# Mutating a minibinder against a bacterial choloylglycine hydrolase/NAAA protein

The target was a bacterial choloylglycine hydrolase/NAAA C-terminal domain-containing protein, possibly a single domain of it: MISSFYNVATVDGMNDNGLIANVLYLVEADYGDLATSKKAKISIGAWAQYVLDNFSTVDEAVSGLQKEPFVIVAPTLPNGAKASGHLALSDVTGDSSVFEYLKGKLIIHHGAQYRVMTNSPSYDEQLAIENYWKDVGGLKFLPGRARSADRFARISWNLNAAPKEKDSRLATATTFSLIRAISVPLGITDPERPNIASTVWRTVSDSKEKLYYFESSYNPAIFFDQFS

The starting design was a minibinder of 77 residues: SPRRYALFIAFGNASALLRRRGNEYTARLARRGRPARELSFRLSSKRRFALVEIDEDGNPVLAIFDGDRVYVYVFKR

Modelled complex:
Amino acid sequence: MISSFYNVATVDGMNDNGLIANVLYLVEADYGDLATSKKAKISIGAWAQYVLDNFSTVDEAVSGLQKEPFVIVAPTLPNGAKASGHLALSDVTGDSSVFEYLKGKLIIHHGAQYRVMTNSPSYDEQLAIENYWKDVGGLKFLPGRARSADRFARISWNLNAAPKEKDSRLATATTFSLIRAISVPLGITDPERPNIASTVWRTVSDSKEKLYYFESSYNPAIFFDQFS
Amino acid sequence: SPRRYALFIAFGNASALLRRRGNEYTARLARRGRPARELSFRLSSKRRFALVEIDEDGNPVLAIFDGDRVYVYVFKR
């Protein structure tokens, strides 16, 4: 599973069943009106922790989260904007899902095909933009800019084109090469999108080895953790 | 239910890692240019759990929930 790499706020984790959770920034996220809800309120970080603490598979998590047992509260950043996000899950069976709150409503994409998540726009819009690029560019043209939708299209195509590696070291190396191909160099801004942040890299290795890798643009070193 | 997990949060130049193994937790709090801090603790009560976050000022935070109360430990510069 490859997730988005913008560094506004990120949450990433894995449990001892190999369920992986990522929360990445999505400015469009809208968790609804807190004043009218009697449900327990949780933070963005707690959203991912709840999943890792309670579920073993994506399918279990989808079943549990679609009941909406809580309301999510996004923290306020120093500039007054909310650090809102969307959630991607993956597991050892190859299942995946993306959870977004849009206009106060939960939208779920569940299936093995939903392997990529970046930032804006909403996931349905990114899928539509990806299909446009498949139609227009065919096998020859991909969008080359640093926008979230451009990176989504590039990594989706590269992921389908990449060799399937049985060796876990080669699979990890392939995953890192795919992520690096779509990274935004540290400090780059787009004049049309002056709030584009530098990429924070993330990679997911083979879940059955229970290995967890993280690479940050601010500290270009690979961190890993192994459950034992 | 899973008994072990790790959760990593990053924002700007700060990060927090929480590991759970049964009732035992470790938290690793880090900021750029400073040594990381690591804490270990146990939460054996049914109503207790721990979270890590980065607050709006960029400080790593450990929050411990105990029924109706929350105890917040802020690791300032």

The site combined an exposed target strand with a neighboring helix. The binder's first strand paired with that strand and the loop after it, with binder R4, A6, F8 and A10 forming backbone hydrogen bonds to target D16, M14, D12 and T10, respectively. Binder Y5 and L7 faced the helix around target Q49, binder I9 lay against target V11, and binder F11 reached the loops carrying target A9 and L77.

All structures and outcomes here are computed predictions, with no measured affinities behind them.

## 1. P2R + I9T

P2R + I9T probably made no difference to predicted binding. In the binder's opening loop, arginine kept the proline's contacts with target D53, N54 and F55 but lost N15. On the first strand, threonine exchanged the isoleucine's packing against target V11 for a hydrogen bond to the backbone of target T10. New bonds from binder G12 and N13 may have helped offset the lost packing. The starting design was retained.

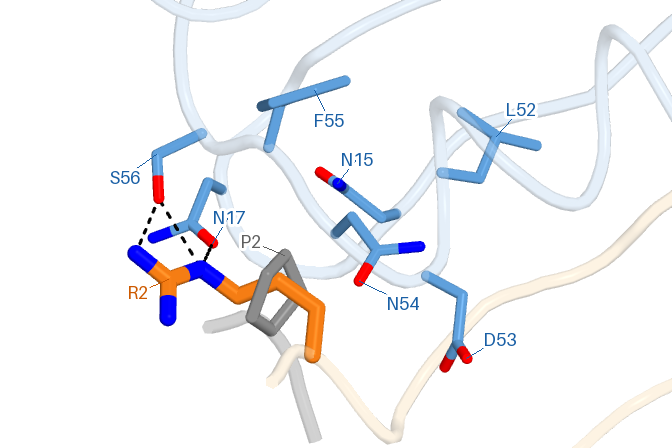
P2R is shown near target N15, D53, N54 and F55, with the old side chain gray, the new one orange and target residues blue. The close-ups each come from a single predicted structure, whose polar contacts are dashed; the description keeps to bonds found in a majority of the models.

## 2. Y5H + R32E

Y5H + R32E was evaluated for its effect on binding, and the prediction was favorable. Histidine still lay against target N15, Q49 and L52, but hydrogen-bonded to target D53, whereas tyrosine had bonded to Q49. In a binder loop, R32 had only grazed target Y218, and glutamate made no lasting contact. Binder R3 also gained a backbone hydrogen bond to target D16. Neither mutation could be credited alone, and both were carried forward.

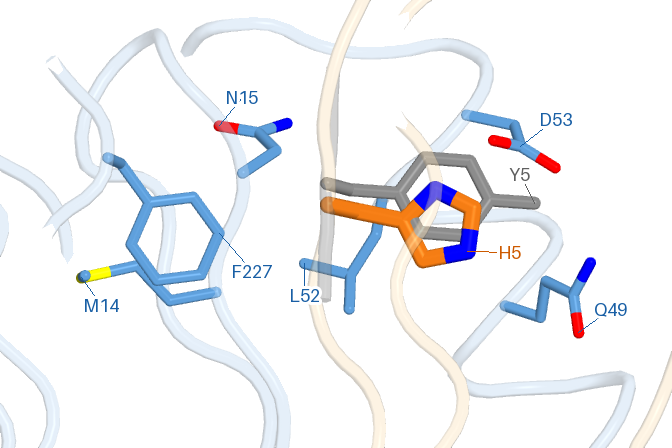
Y5H is shown among target N15, Q49, L52 and D53.

## 3. F11W

F11W was predicted to make the binder bind worse. In the best design so far, this phenylalanine at the end of the first strand nestled among target V8, A9, L77, P78 and N79. Tryptophan kept all of these but N79, suggesting that the larger ring fitted less well between the target loops. F11 stayed.

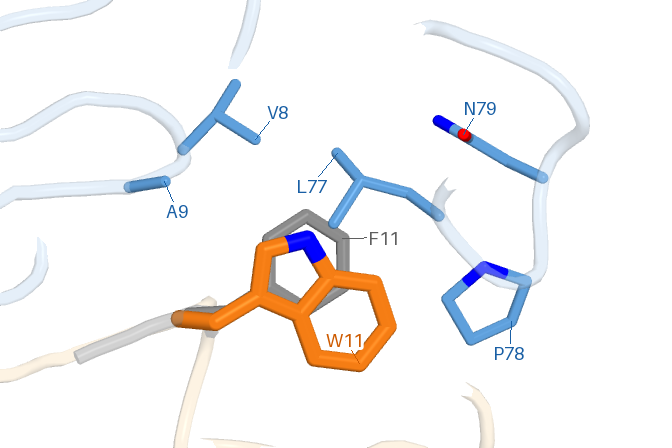
F11W is shown with target V8, A9, L77, P78 and N79.

## 4. I9S

I9S probably impaired binding, and the predicted loss was large. Isoleucine had rested against target V11, whereas serine only brushed target T10 and V11. The threonine tolerated in variant 1, alongside another mutation, shared isoleucine's β-branching and found a hydrogen bond. Serine may have cost both packing and strand stability without such compensation, and it was discarded.

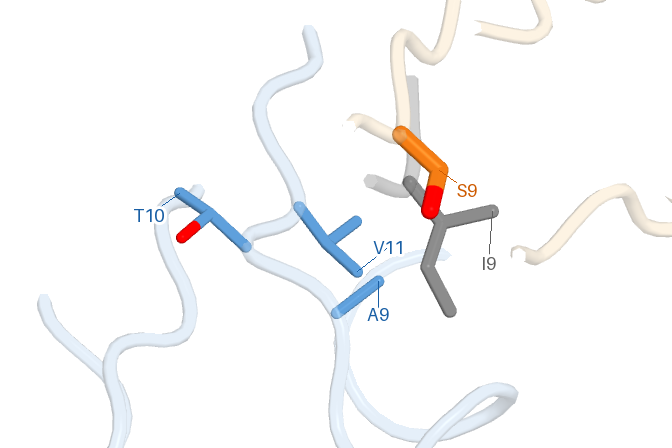
I9S is shown beside target A9, T10 and V11.

## 5. F11N + R19D

For F11N + R19D, the computed effect on binding was unfavorable. Asparagine still met target V8 and A9 but lost L77, P78 and N79. On the binder's second strand, aspartate replaced a salt bridge to target D225 with a close approach of like charges. Lost packing, repulsion or both could have been responsible, even though binder R4 took up a salt bridge to target D225. Neither mutation was kept.

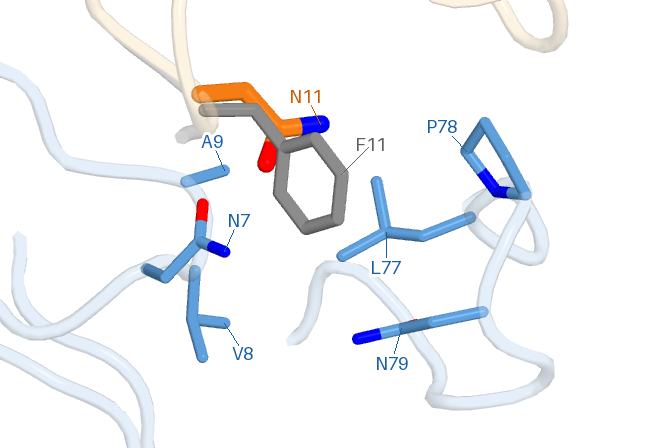
F11N is shown with target V8, A9, L77, P78 and N79.

## 6. R4K + L7S

R4K + L7S made the binder bind far worse in the prediction. Lysine preserved the arginine's contacts with target D16 and S228. Leucine, in the middle of the first strand, had fitted against target V11, A48 and Q49, and serine left only glancing contacts. Losing a nonpolar side chain that spanned the target's strand and helix was the likelier cause. The pair was dropped.

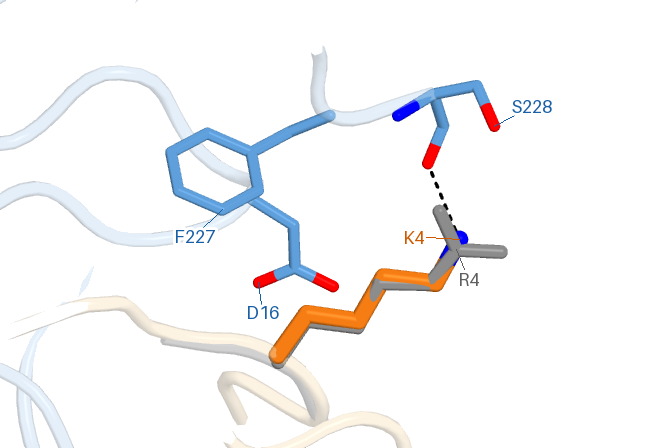
R4K is shown near target D16, F227 and S228.

## 7. A50L + G58Y

A50L + G58Y, both in the binder's later segments, probably impaired predicted binding. Leucine kept the binder loop's backbone hydrogen bond to target Q49. On the sixth strand, tyrosine pressed against target P78, which glycine had scarcely reached, while binder F11 lost contact with target V8 and P78. The new ring may have displaced F11, although the mutations were not tested apart. Both were set aside.

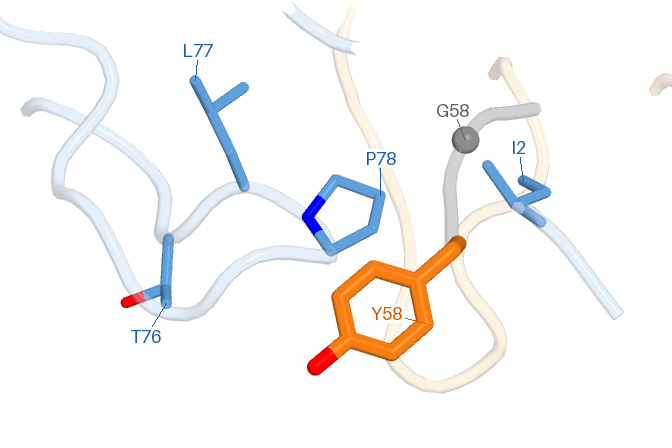
G58Y is shown near target T76, L77 and P78, with the old binder laid onto the new pose.

## 8. H5N + R19N

H5N + R19N was assessed, and the predicted effect on binding was neutral. Binder N5 no longer packed against target Q49 as histidine had, but hydrogen-bonded to target Q49, D53 and the backbone of L52. Binder N19 gave up the salt bridge to target D225. Gains and losses may have balanced, or each may have been small. The best design so far was unchanged.

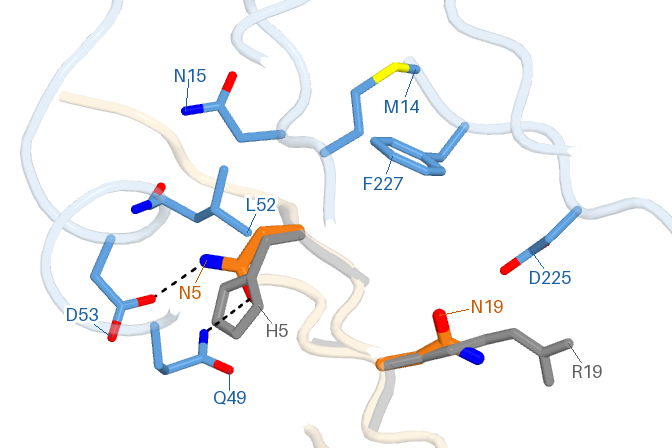
H5N + R19N is shown with target N15, Q49, L52, D53 and D225.

## 9. N13I + R19H

N13I + R19H was expected to make the binder bind worse. Isoleucine lost the faint contacts that binder N13 had made from its loop with target V200 and Y218. Histidine replaced the salt bridge to target D225 with a hydrogen bond. Since variant 8 had tolerated losing that bridge, the contacts did not clearly explain the decline. Neither mutation was adopted.

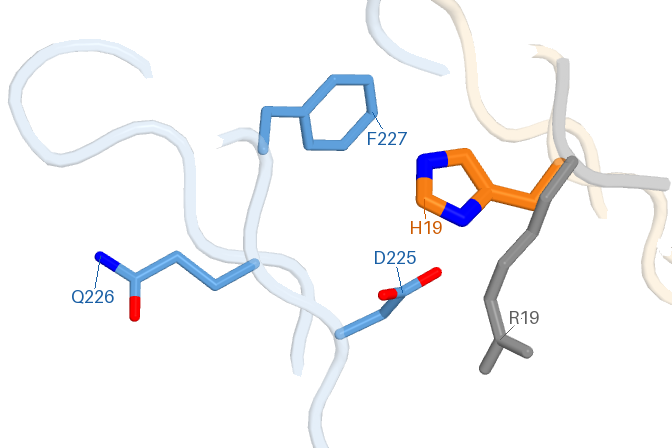
R19H is shown beside target D225, Q226 and F227.

## 10. P2M + F11M

P2M + F11M probably impaired binding, by a wide computed margin. Binder P2 had lain against target N15, D53, N54 and F55, and binder F11 against the target loops at the strand's other end. The variant could not be placed reliably on the target, so no new contacts were available to explain the loss. It was discarded.

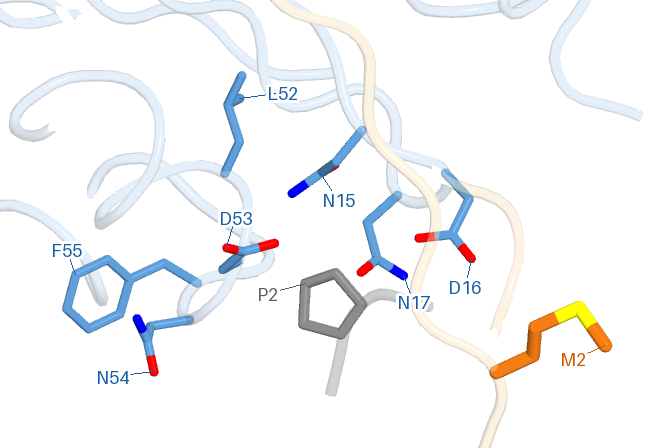
P2M is shown near target N15, D53, N54 and F55, with the variant laid onto the earlier design's pose.

## 11. H5Y + A50P

When H5Y + A50P was evaluated, the binding prediction was favorable. The restored tyrosine traded histidine's hydrogen bond to target D53 for one to target Q49, and added packing against D53. Proline kept alanine's backbone hydrogen bond to target Q49 and may have stiffened the binder loop, though its contribution was not isolated. This variant became the best design so far.

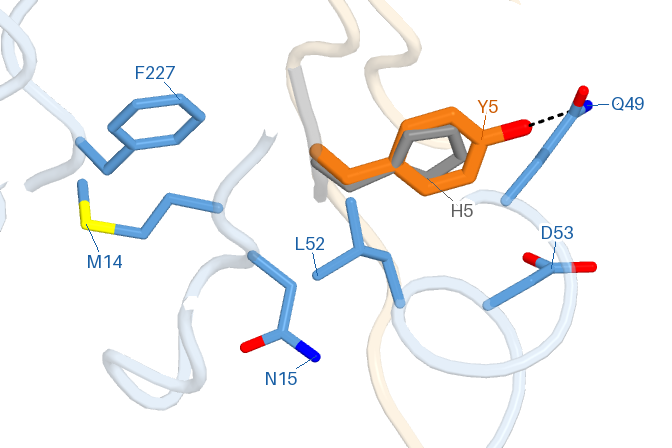
H5Y is shown among target N15, Q49, L52 and D53.

## 12. L51E

L51E made the binder bind better, as modelled. On the fifth strand, leucine had packed against target A46, whereas glutamate only skimmed target S43, A46 and Q49. Binder F49, however, now settled against target A46 and Q49, and binder Y5 added a hydrogen bond to target D53. The benefit therefore seemed indirect, arising from a better fit of other residues along the helix. L51E was carried forward.

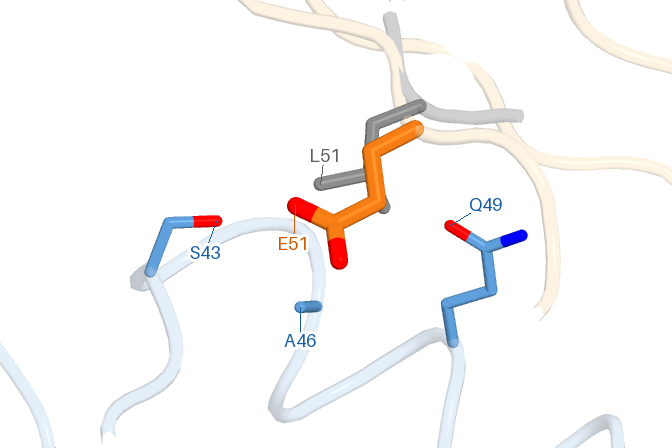
L51E is shown beside target S43, A46 and Q49.

## 13. A6L + L7I

A6L + L7I probably left predicted binding unchanged. Binder L6 kept the backbone pairing with target M14 and extended its packing from target F227 to Y212 and D225. Binder I7 retained target V11, A48 and Q49 and added L52. Both positions apparently accepted other nonpolar shapes, but the extra contact brought no clear gain, and the pair was not kept.

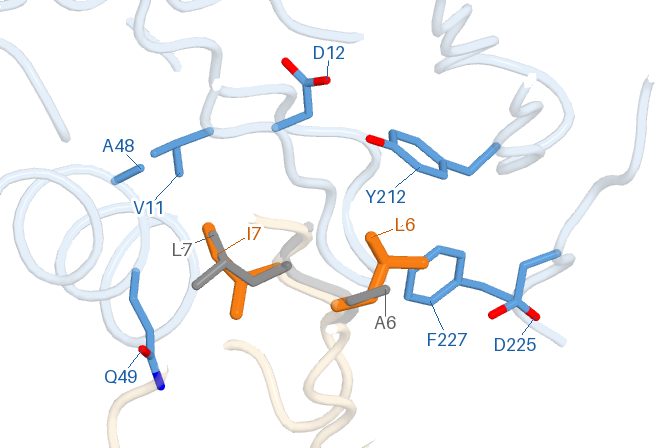
A6L + L7I is shown with target V11, A48, Q49, Y212, D225 and F227.

## 14. F8H

For F8H, the computed verdict on binding was neutral. Like phenylalanine, histidine paired with the backbone of target D12 and rested against target W201. A more polar ring thus seemed adequate at this first-strand position, though F8 was retained.

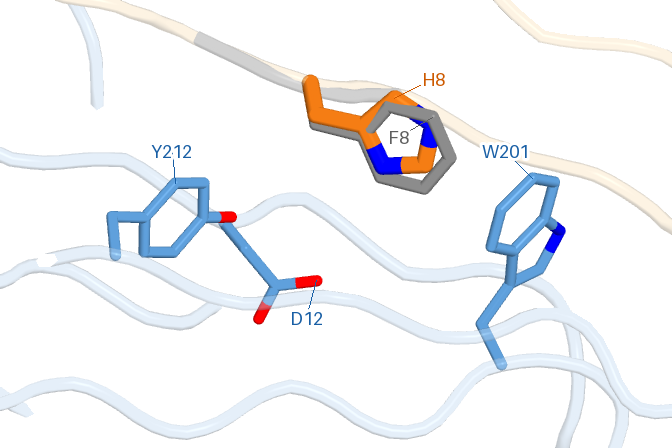
F8H is shown near target D12, W201 and Y212.

## 15. Y5R

Y5R was predicted to make the binder bind far worse. Arginine kept the tyrosine's packing partners and its hydrogen bond to target Q49, and formed a salt bridge with target D53. Farther away, binder F11 lost target L77 and P78, and binder E56 lost target T76. The local contacts did not explain the loss, but the long, charged side chain may have shifted the binder off that target loop. Y5 stayed.

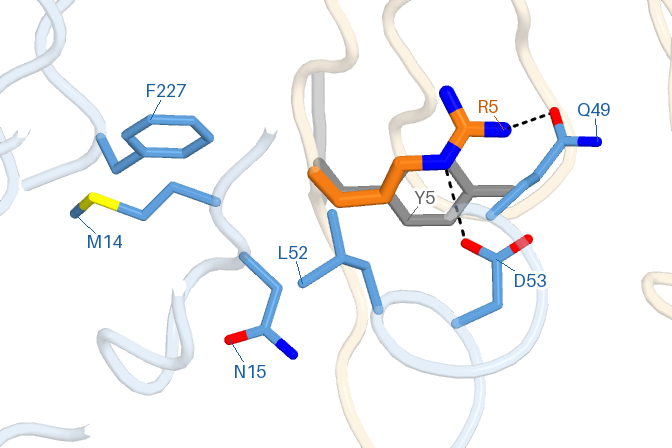
Y5R is shown among target N15, Q49, L52 and D53.

## 16. F75L

F75L probably had no effect on modelled binding. Neither side chain at this position on the binder's seventh strand made lasting contact with the target, which was consistent with the outcome. The mutation was not adopted.

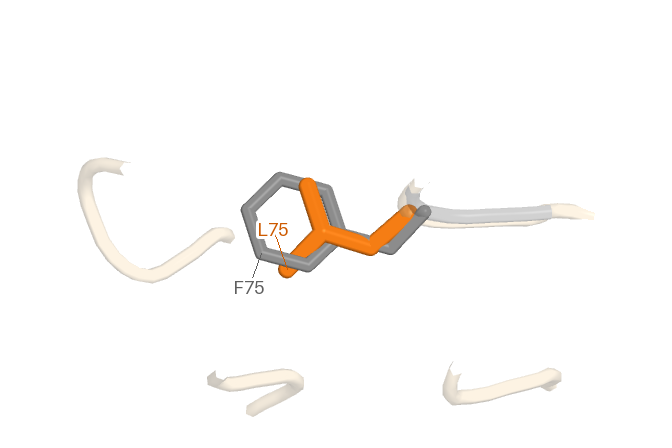
F75L is shown with no target residue close enough to be drawn.

## 17. R4K

R4K was evaluated alone, and the binding prediction was neutral. Lysine kept the backbone bonds and packing with target D16, while losing a hydrogen bond to the backbone of target F227. This tolerance pointed further to L7S as the damaging mutation in variant 6. R4 remained.

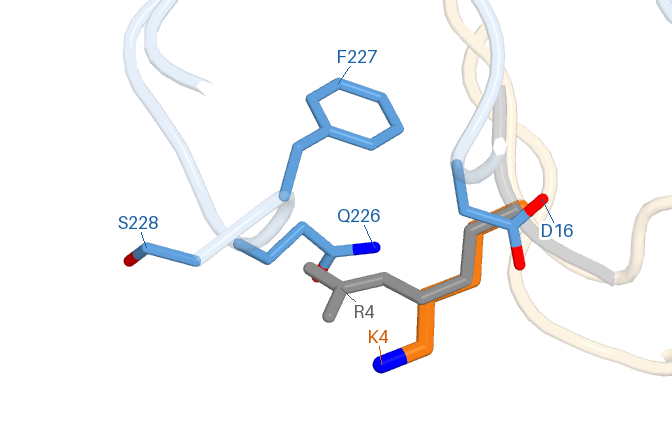
R4K is shown beside target D16, Q226, F227 and S228.

## 18. F8H + E32R

With F8H + E32R, the binder was expected to bind no differently. Histidine again preserved the contacts with target D12 and W201, and arginine restored a light touch on target Y218 that glutamate had lacked. Since F8H alone had also been neutral, binder position 32 appeared to matter little in this background. Neither mutation was kept.

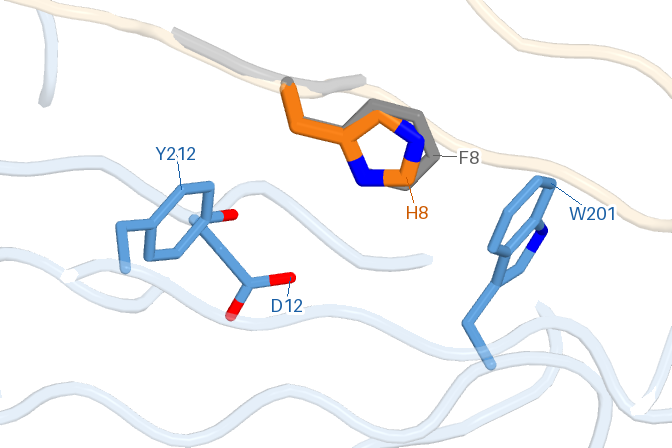
F8H is shown with target D12, W201 and Y212.

## The resulting design and the target's preferences

The best design overall was variant 12: SPRRYALFIAFGNASALLRRRGNEYTARLAREGRPARELSFRLSSKRRFPEVEIDEDGNPVLAIFDGDRVYVYVFKR

It differed from the start by R32E + A50P + L51E, position 5 having returned to tyrosine. Its predicted binding was far better than the starting design's, and its interface was modelled with confidence.

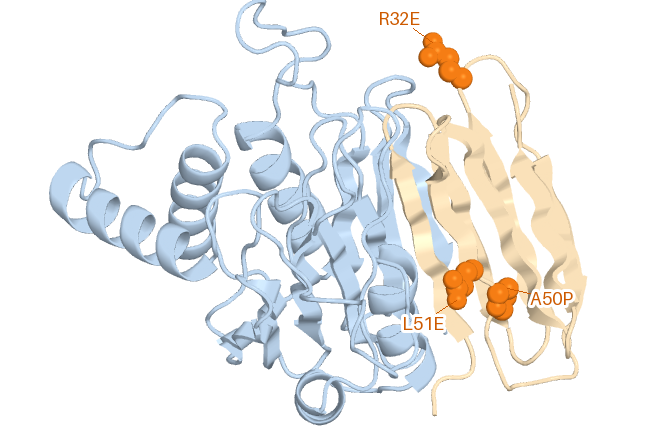
The whole final complex is shown with the target pale blue, the binder pale orange and the side chains of R32E + A50P + L51E as orange spheres.

The predictions favored a binder strand, residues 4 to 11, paired with the target's backbone and anchored by well-fitted side chains. Binder position 7 suited leucine or isoleucine against target V11, A48 and Q49, and position 9 suited a β-branched residue. Phenylalanine fared best at position 11, between the target loops. Position 5 accepted uncharged hydrogen-bonding side chains (tyrosine, histidine or asparagine) facing target Q49 and D53. Along the same helix, the favored arrangement had binder P50 and E51, with F49 doing the packing. Binder positions 4, 6, 8, 32 and 75 each tolerated an alternative.

The predictions argued against arginine at binder position 5, serine at 9 and tryptophan at 11. Less certainly, because they came from paired mutations, they also disfavored serine at 7, asparagine or methionine at 11, an acid facing target D225, and a bulky residue competing with binder F11 for target P78. An added contact or salt bridge was not enough by itself to improve predicted binding.